# Antibody recognition of a DUF952 domain-containing protein

An aspartate, directly following a leucine and a tyrosine in one loop, marked the binding site on this DUF952 domain-containing protein from Cyanophyceae. Around it, acidic side chains mingled with aromatic and aliphatic ones. The binder was an antibody Fv.

Target sequence: MQIVFHIVARKETENRKSRAYYEPSSLLTEGFIHCSYLHQVCRVANLFYQGQTDLLLMEIDKTKIGCQVIDEDLYDSGETFPHVYGKIPWYAVIAVHEFPTNEDGTFNLPSSVVAK

Starting design: VH: QVQLVQSGGEVKKPGASVKVSCKASGYNIGSRPLSWVRQAPGQGLEWMGWIKQKINRTNYEQKFQGRVTMTTDTSTGTAYMELRSLTSDDTAVYYCAREILFRKGFQSTWNNVVWGQGTTVTVSS VL: DIQLTQSPDSLAVSLGERATINCKSSQSLDESLGGENYLAWYQQKPGQPPKLLIYWASNRASGVPDRFSGSGSGTDFTLTISSLQAEDVAVYYCQQHYLLKWTFGGGTKVDIK

Modelled complex:
């Protein structure tokens, strides 16, 4: 698996053209950036982002991140997630997908992400 | 189950050092932040710092910067907190505590969920 | 640096009555810098390590009885014990973190009147 995903509010991507790095506040408050593998994306969205709107899904080439990416379970959940321990260069971001919210507040994978 | 078991109480003279151990079972000691918190007799809790060995990071409270060293020996599953240049003001119970992450929306917060039993350090002439 | 001021320093409450503990932060934390939601409450009984009661200002930790509730936002937070039990005699601490540094309040001792 060479691809990781990051759920983000649209506002946080608006400086992409003016900055070399994606540098969210979670680096200051939590110490890392939350990411997910493809099979985890919708479960994470439905558990933690339910009802949130105006979201995007960043598709990221894990090999281009450059800083430590650690699969770890910090939640005592029994499942590991990829955590990025530094800022992410924008050139590592392959695509930014719309991540629309269903009327009931849930999420499905965007058609732009589903391989076929 | 996750447990943290600390070393026994110590009596030290001013100017000495103390090294308190914290042995983990049920998880990899270096894989998440471990905080050290102390409590002087009749006083409140005072955070000293944390260590996360897996990412080679420590964060010490300014008051202890230069006097404290936090380390982890993953081969034995044991963390250590060493406090140097002791004074009587360092008399306290010292706790290690494992952080766990809780999520709510876009945010997560660290909290101390599993605590060691505490180690009493007495600094007297 | 954040300072947390608890009040009162101690209180005595009759068995079955309501106990209320306040915690005031020295500044209003916005969510980009750790947020008001990063407030926790801990219980410490004599001779024991602290135990997490409340996180995110109002969420009960697993196994914490319903009589414990947290509320508040901005700089002002409250822990309420709706019906004090004998086993609730303890010292209670609020706690916040800011830029990955942790701060505890001074504590509030709760006794049976």

Numbering is sequential along each chain. H: and L: denote the heavy and light chains, and unprefixed residues belong to the target. Every structure and outcome was computed by a prediction model, and none was measured.

Initially, H:Arg32 and H:Arg98 formed salt bridges with that aspartate, Asp76, while H:Leu101 lay against Phe32, Leu74 and Tyr75. Each mutant was made from, and compared with, the best design so far, called the working design.

## Mutant 1

The model predicted that H:Arg103 to Met, H:Lys104 to Leu, H:Gly105 to Met and H:Ser108 to Tyr together greatly weakened the interface. H:Arg103 had rested against His34, Phe48 and Tyr75 and hydrogen-bonded to Tyr49, while H:Ser108 had engaged Glu30. No reliable pose emerged, so the damage could not be traced to one substitution.

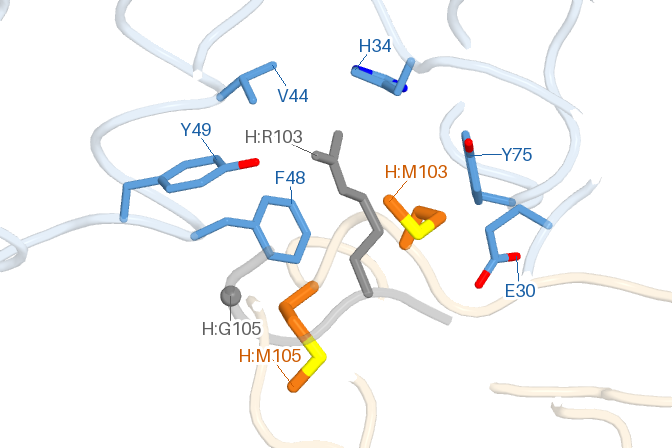
H:Arg103 to Met and H:Gly105 to Met near Phe48, Tyr49 and Tyr75, with old side chains gray, new ones orange and target residues blue. The close-ups each come from a single predicted structure, whose polar contacts are dashed; only those that persist from model to model count as bonds in the text.

## Mutant 2

With H:Lys52 to Leu, H:Ile55 to Val, H:Arg103 to Tyr and H:Phe106 to Tyr, predicted binding was severely impaired. The antibody could not be placed with confidence. Leucine cannot reproduce the salt bridge from H:Lys52 to Glu72 or its hydrogen bond to Tyr85, one possible cost among several.

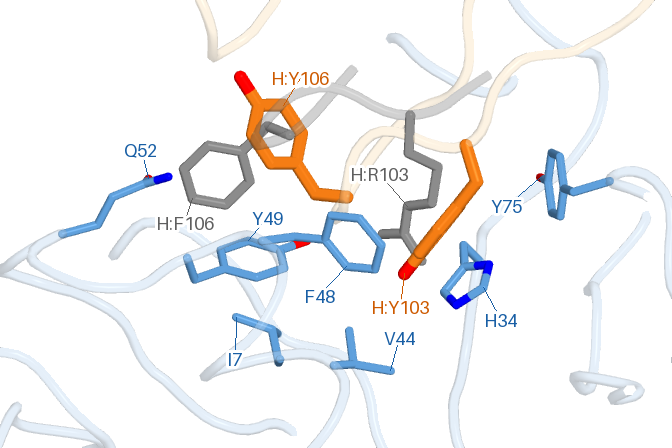
H:Phe106 to Tyr and H:Arg103 to Tyr near His34, Phe48, Tyr49 and Tyr75.

## Mutant 3

The computed effect of H:Ile55 to Val with L:Leu33 to Glu on binding was neutral. Valine kept the contact with Tyr85 and also met Ile70, suggesting that the smaller branched side chain sufficed. L:Leu33 had only grazed Thr29, and glutamate found no stable partner. Neither substitution was kept.

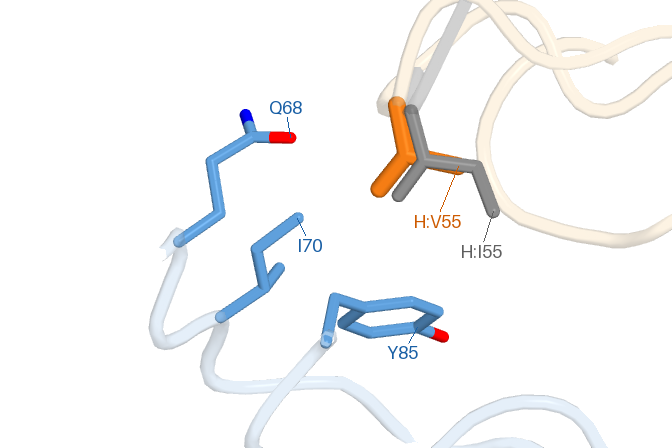
H:Ile55 to Val beside Gln68, Ile70 and Tyr85.

## Mutant 4

H:Ile55 to Val with H:Arg103 to Pro greatly weakened the modelled interface, leaving no dependable pose. Since valine had just been tolerated, suspicion fell on proline, which could not form arginine's hydrogen bond to Tyr49 and may have been too restrictive for the CDR-H3 loop as it then stood.

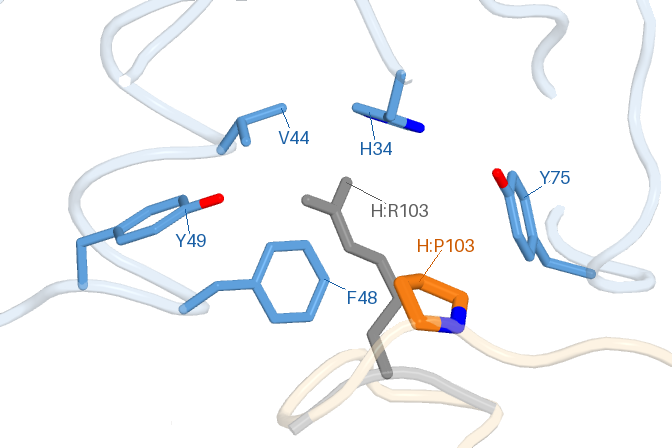
H:Arg103 to Pro among His34, Phe48, Tyr49 and Tyr75.

## Mutant 5

The mutant carrying H:Gln53 to Gly and L:Leu29 to Ile was impaired in predicted binding. Neither position held the target before or after, so the effect was presumably indirect. CDR-H2 gained contacts with Ile70, Asp71 and Tyr85, but H:Ile100 left Tyr75 and Asp76, and H:Arg32 lost its hydrogen bond to the Leu74 backbone.

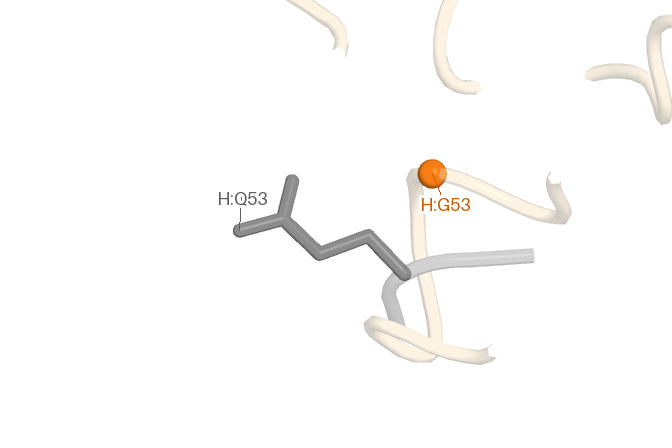
H:Gln53 to Gly, with no target residue near enough to draw.

## Mutant 6

The predicted effect of H:Ser31 to Lys, H:Ile55 to Val, H:Phe106 to Gly and H:Trp110 to Tyr on binding was strongly negative. H:Phe106 had nestled against Val8, Ala9, Tyr49 and Leu55, and H:Trp110 had touched Leu74 and hydrogen-bonded to the Glu30 backbone. The new complex was too uncertain to reveal a cause.

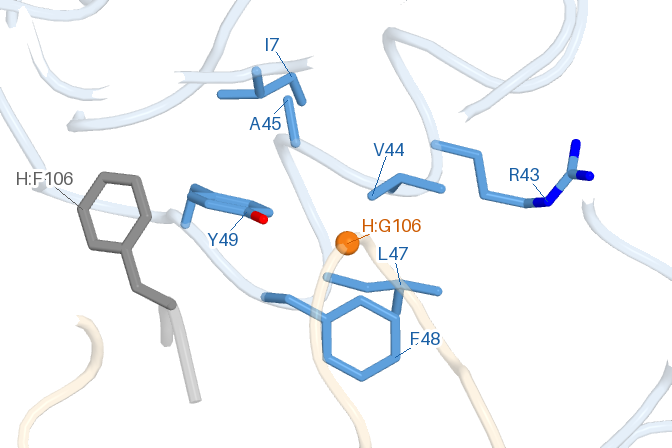
H:Phe106 to Gly near Phe48 and Tyr49, with the mutant superimposed on the earlier pose.

## Mutant 7

According to the model, H:Lys54 to Arg, H:Ile100 to Arg, H:Phe106 to Gly and L:Leu29 to Ile strengthened the interface. All four entered the working design.

Where isoleucine had merely touched Tyr75 and Asp76, H:Arg100 formed a salt bridge with Asp76 and a hydrogen bond to the Tyr75 backbone. H:Gly106 exchanged the ring's packing for a main-chain hydrogen bond with Phe48. H:Arg54 stayed on Ile70 and bonded through its backbone to Gln68, while L:Ile29 remained outside the interface. H:Arg32 lost its bond to Leu74. Better charge pairing and a closer backbone approach were plausible causes, but neither was isolated.

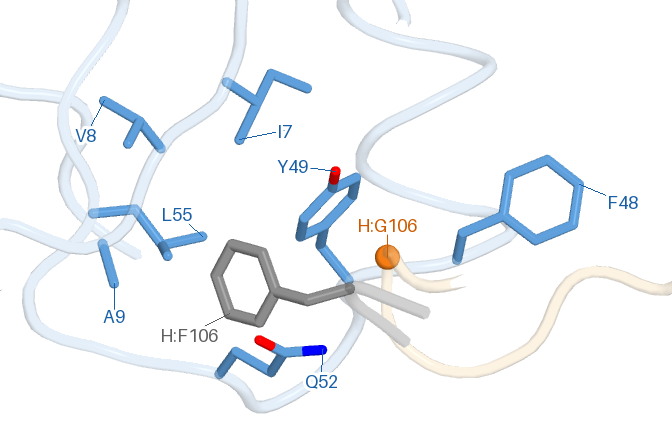
H:Phe106 to Gly beside Val8, Ala9, Phe48, Tyr49 and Leu55.

## Mutant 8

After H:Ile55 to Thr and H:Arg103 to Trp, modelled binding was severely impaired, and no trustworthy pose remained. Tryptophan may have been too bulky for the space arginine occupied among His34, Phe48 and Tyr75, while threonine made the side chain facing Tyr85 more polar.

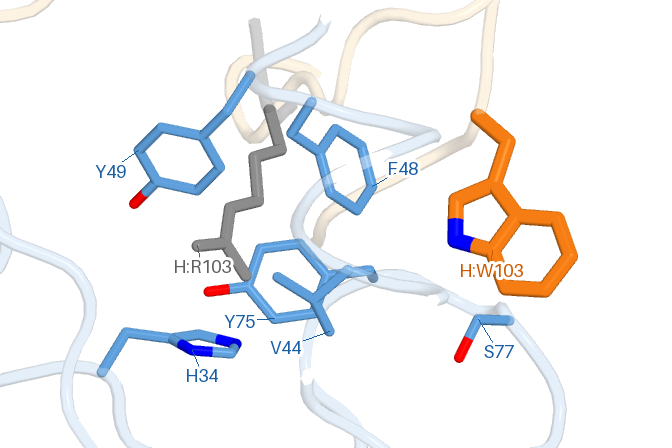
H:Arg103 to Trp near His34, Phe48 and Tyr75, with the mutant superimposed on the earlier pose.

## Mutant 9

H:Arg103 to Pro with H:Val113 to His had a negative effect on predicted binding. Proline retained Phe48 and Tyr75 but lost His34, and histidine only brushed Asp76, where valine had made no contact. H:Arg54 took over Glu72 and Tyr85 from H:Lys52 and released Gln68.

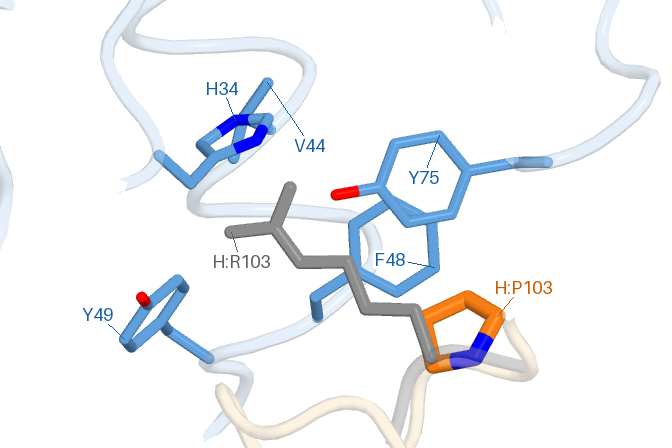
H:Arg103 to Pro beside His34, Phe48 and Tyr75.

## Mutant 10

The model predicted that H:Arg103 to Pro with H:Asn112 to Met strengthened the interface, and both were carried forward. Proline again lay on Phe48 and Tyr75, CDR-H2 rearranged as in mutant 9, and L:Leu100 gained contact with Leu28. Neither residue at H:112 held the target.

The contrast with mutant 9 pointed to the accompanying substitutions, although the contacts did little to explain it. Together with mutant 4, it suggested that proline's value depended on the surrounding loop.

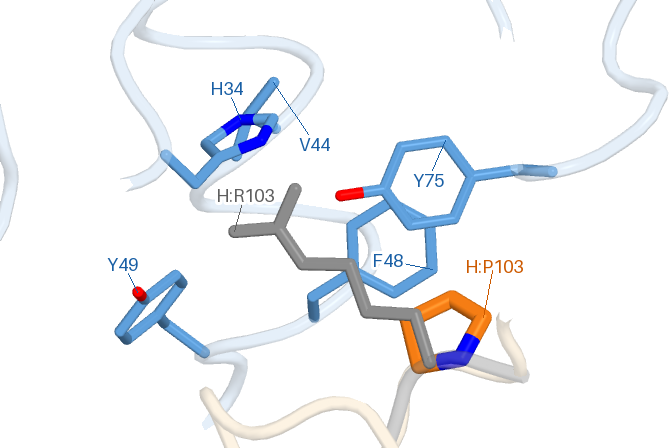
H:Arg103 to Pro with His34, Phe48, Tyr49 and Tyr75.

## Mutant 11

With L:Leu33 to Met and L:Leu100 to Ile, expected binding was essentially unchanged. The leucines had touched Lys11 and Leu28, respectively, and neither replacement did, so those contacts apparently contributed little. The working design stayed as it was.

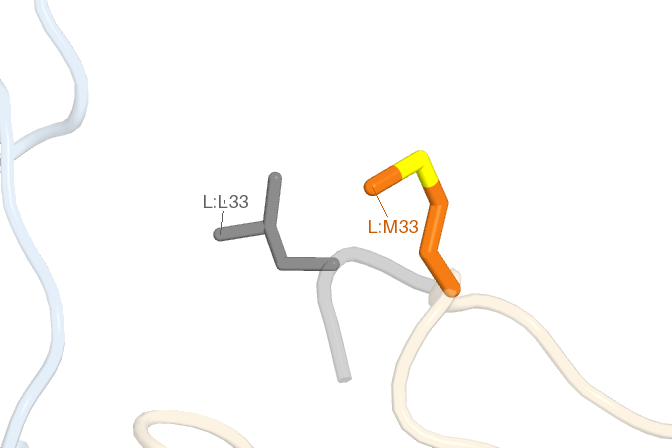
L:Leu33 to Met, with the old binder superimposed on the new pose and no target residue near enough to draw.

## Mutant 12

The computed effect of H:Ile55 to Val with L:Gly34 to Ser on binding was positive, and both were retained. Valine preserved the contact with Tyr85, and serine, like glycine, had no stable partner. Elsewhere, H:Arg57 gained a hydrogen bond to the Gly31 backbone, L:Leu99 met Leu28 and L:Leu100 met Thr29, while H:Arg54 left Tyr85 and H:Trp110 lost its packing against Glu30. The benefit may have come from a small resettling of the antibody.

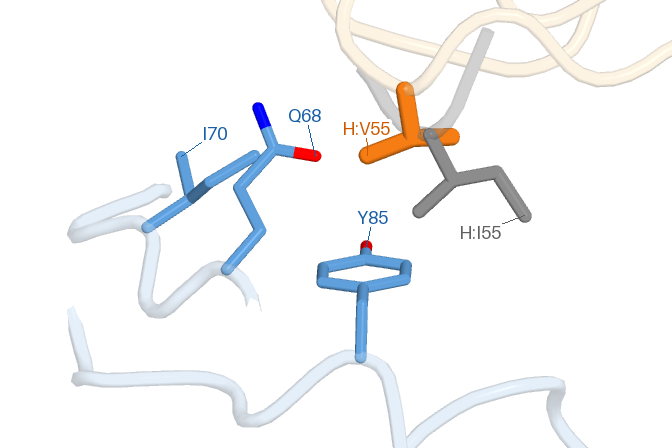
H:Ile55 to Val near Gln68, Ile70 and Tyr85, with the old binder superimposed on the new pose.

## Mutant 13

H:Pro103 to Phe with L:Leu99 to Ser greatly weakened the predicted interface. Phenylalanine kept Phe48 but traded Tyr75 for Tyr49, and serine gave up Leu28. The recently gained contacts of H:Arg57 with Gly31 and L:Leu100 with Thr29 also vanished. New hydrogen bonds to Thr29 and Glu30 evidently did not compensate.

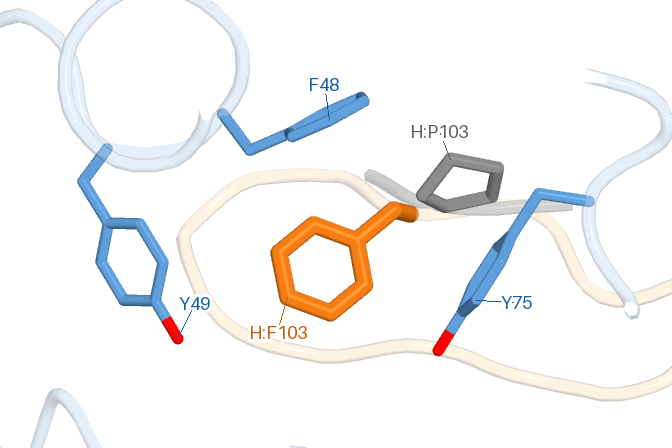
H:Pro103 to Phe among Phe48, Tyr49 and Tyr75.

## Mutant 14

The mutant bearing H:Gly106 to Tyr and L:Leu100 to Phe was severely impaired in modelled binding. Tyrosine reached Tyr49, but the main-chain hydrogen bond with Phe48 disappeared, as did that from H:Gly105 to Gln52. L:Phe100 kept Leu28 while losing Thr29 and Glu30. Either ring may have prevented a close fit.

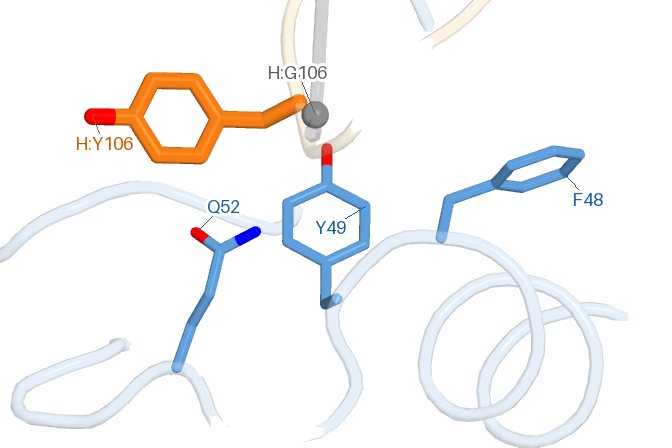
H:Gly106 to Tyr beside Phe48, Tyr49 and Gln52.

## Mutant 15

H:Pro33 to Ile with H:Trp110 to Tyr had a positive effect on predicted binding, and both joined the working design. Tyrosine preserved the hydrogen bond to the Glu30 backbone and leaned on Glu30 instead of Leu74. Position H:33 made no lasting contact in either form, though replacing proline could have relaxed CDR-H1. Their contributions could not be separated.

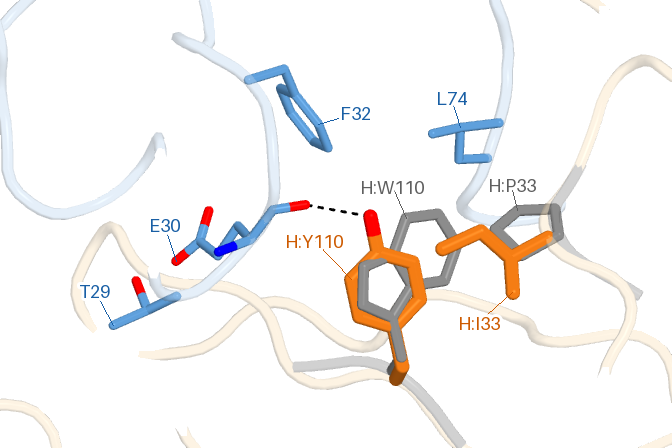
H:Trp110 to Tyr and H:Pro33 to Ile with Thr29, Glu30, Phe32 and Leu74.

## The resulting design

Mutant 15 was the best overall, with a confidently modelled interface and far better predicted binding than the starting design. It also carried the substitutions of mutants 7, 10 and 12.

Final design: VH: QVQLVQSGGEVKKPGASVKVSCKASGYNIGSRILSWVRQAPGQGLEWMGWIKQRVNRTNYEQKFQGRVTMTTDTSTGTAYMELRSLTSDDTAVYYCARERLFPKGGQSTYNMVVWGQGTTVTVSS VL: DIQLTQSPDSLAVSLGERATINCKSSQSIDESLSGENYLAWYQQKPGQPPKLLIYWASNRASGVPDRFSGSGSGTDFTLTISSLQAEDVAVYYCQQHYLLKWTFGGGTKVDIK

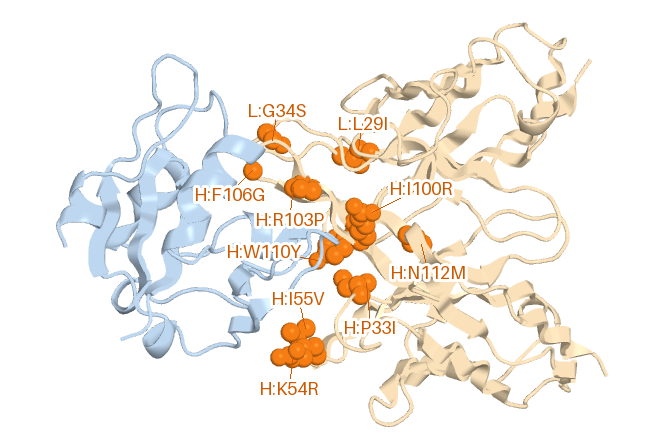
The whole final complex, with the target pale blue, the binder pale orange and side chains that differ from the start as orange spheres.

## What the target asked of a binder

The predictions favored positive charge opposite the acidic residues: H:Arg32, H:Arg98 and H:Arg100 around Asp76, and H:Lys52 or H:Arg54 at Glu72. Aliphatic side chains suited the neighboring surfaces, with H:Leu101 on Phe32, Leu74 and Tyr75, valine or isoleucine at H:55 on Tyr85, and L:Leu99 and L:Leu100 around Leu28. Glu30 was held by the small H:Ser108 and an aromatic hydrogen-bond donor at H:110, tyrosine in the best design.

Near Phe48, the predictions ultimately favored a loop of small residues, with H:Pro103 against Phe48 and Tyr75, and H:Gly105 and H:Gly106 bonding through their backbones. That preference depended on context, since H:Pro103 and H:Gly106 also occurred in poor mutants.

The substitutions to avoid were aromatic residues or methionine at H:103 and tyrosine at H:106. Every mutant containing one was predicted to bind far worse, although each also carried other changes.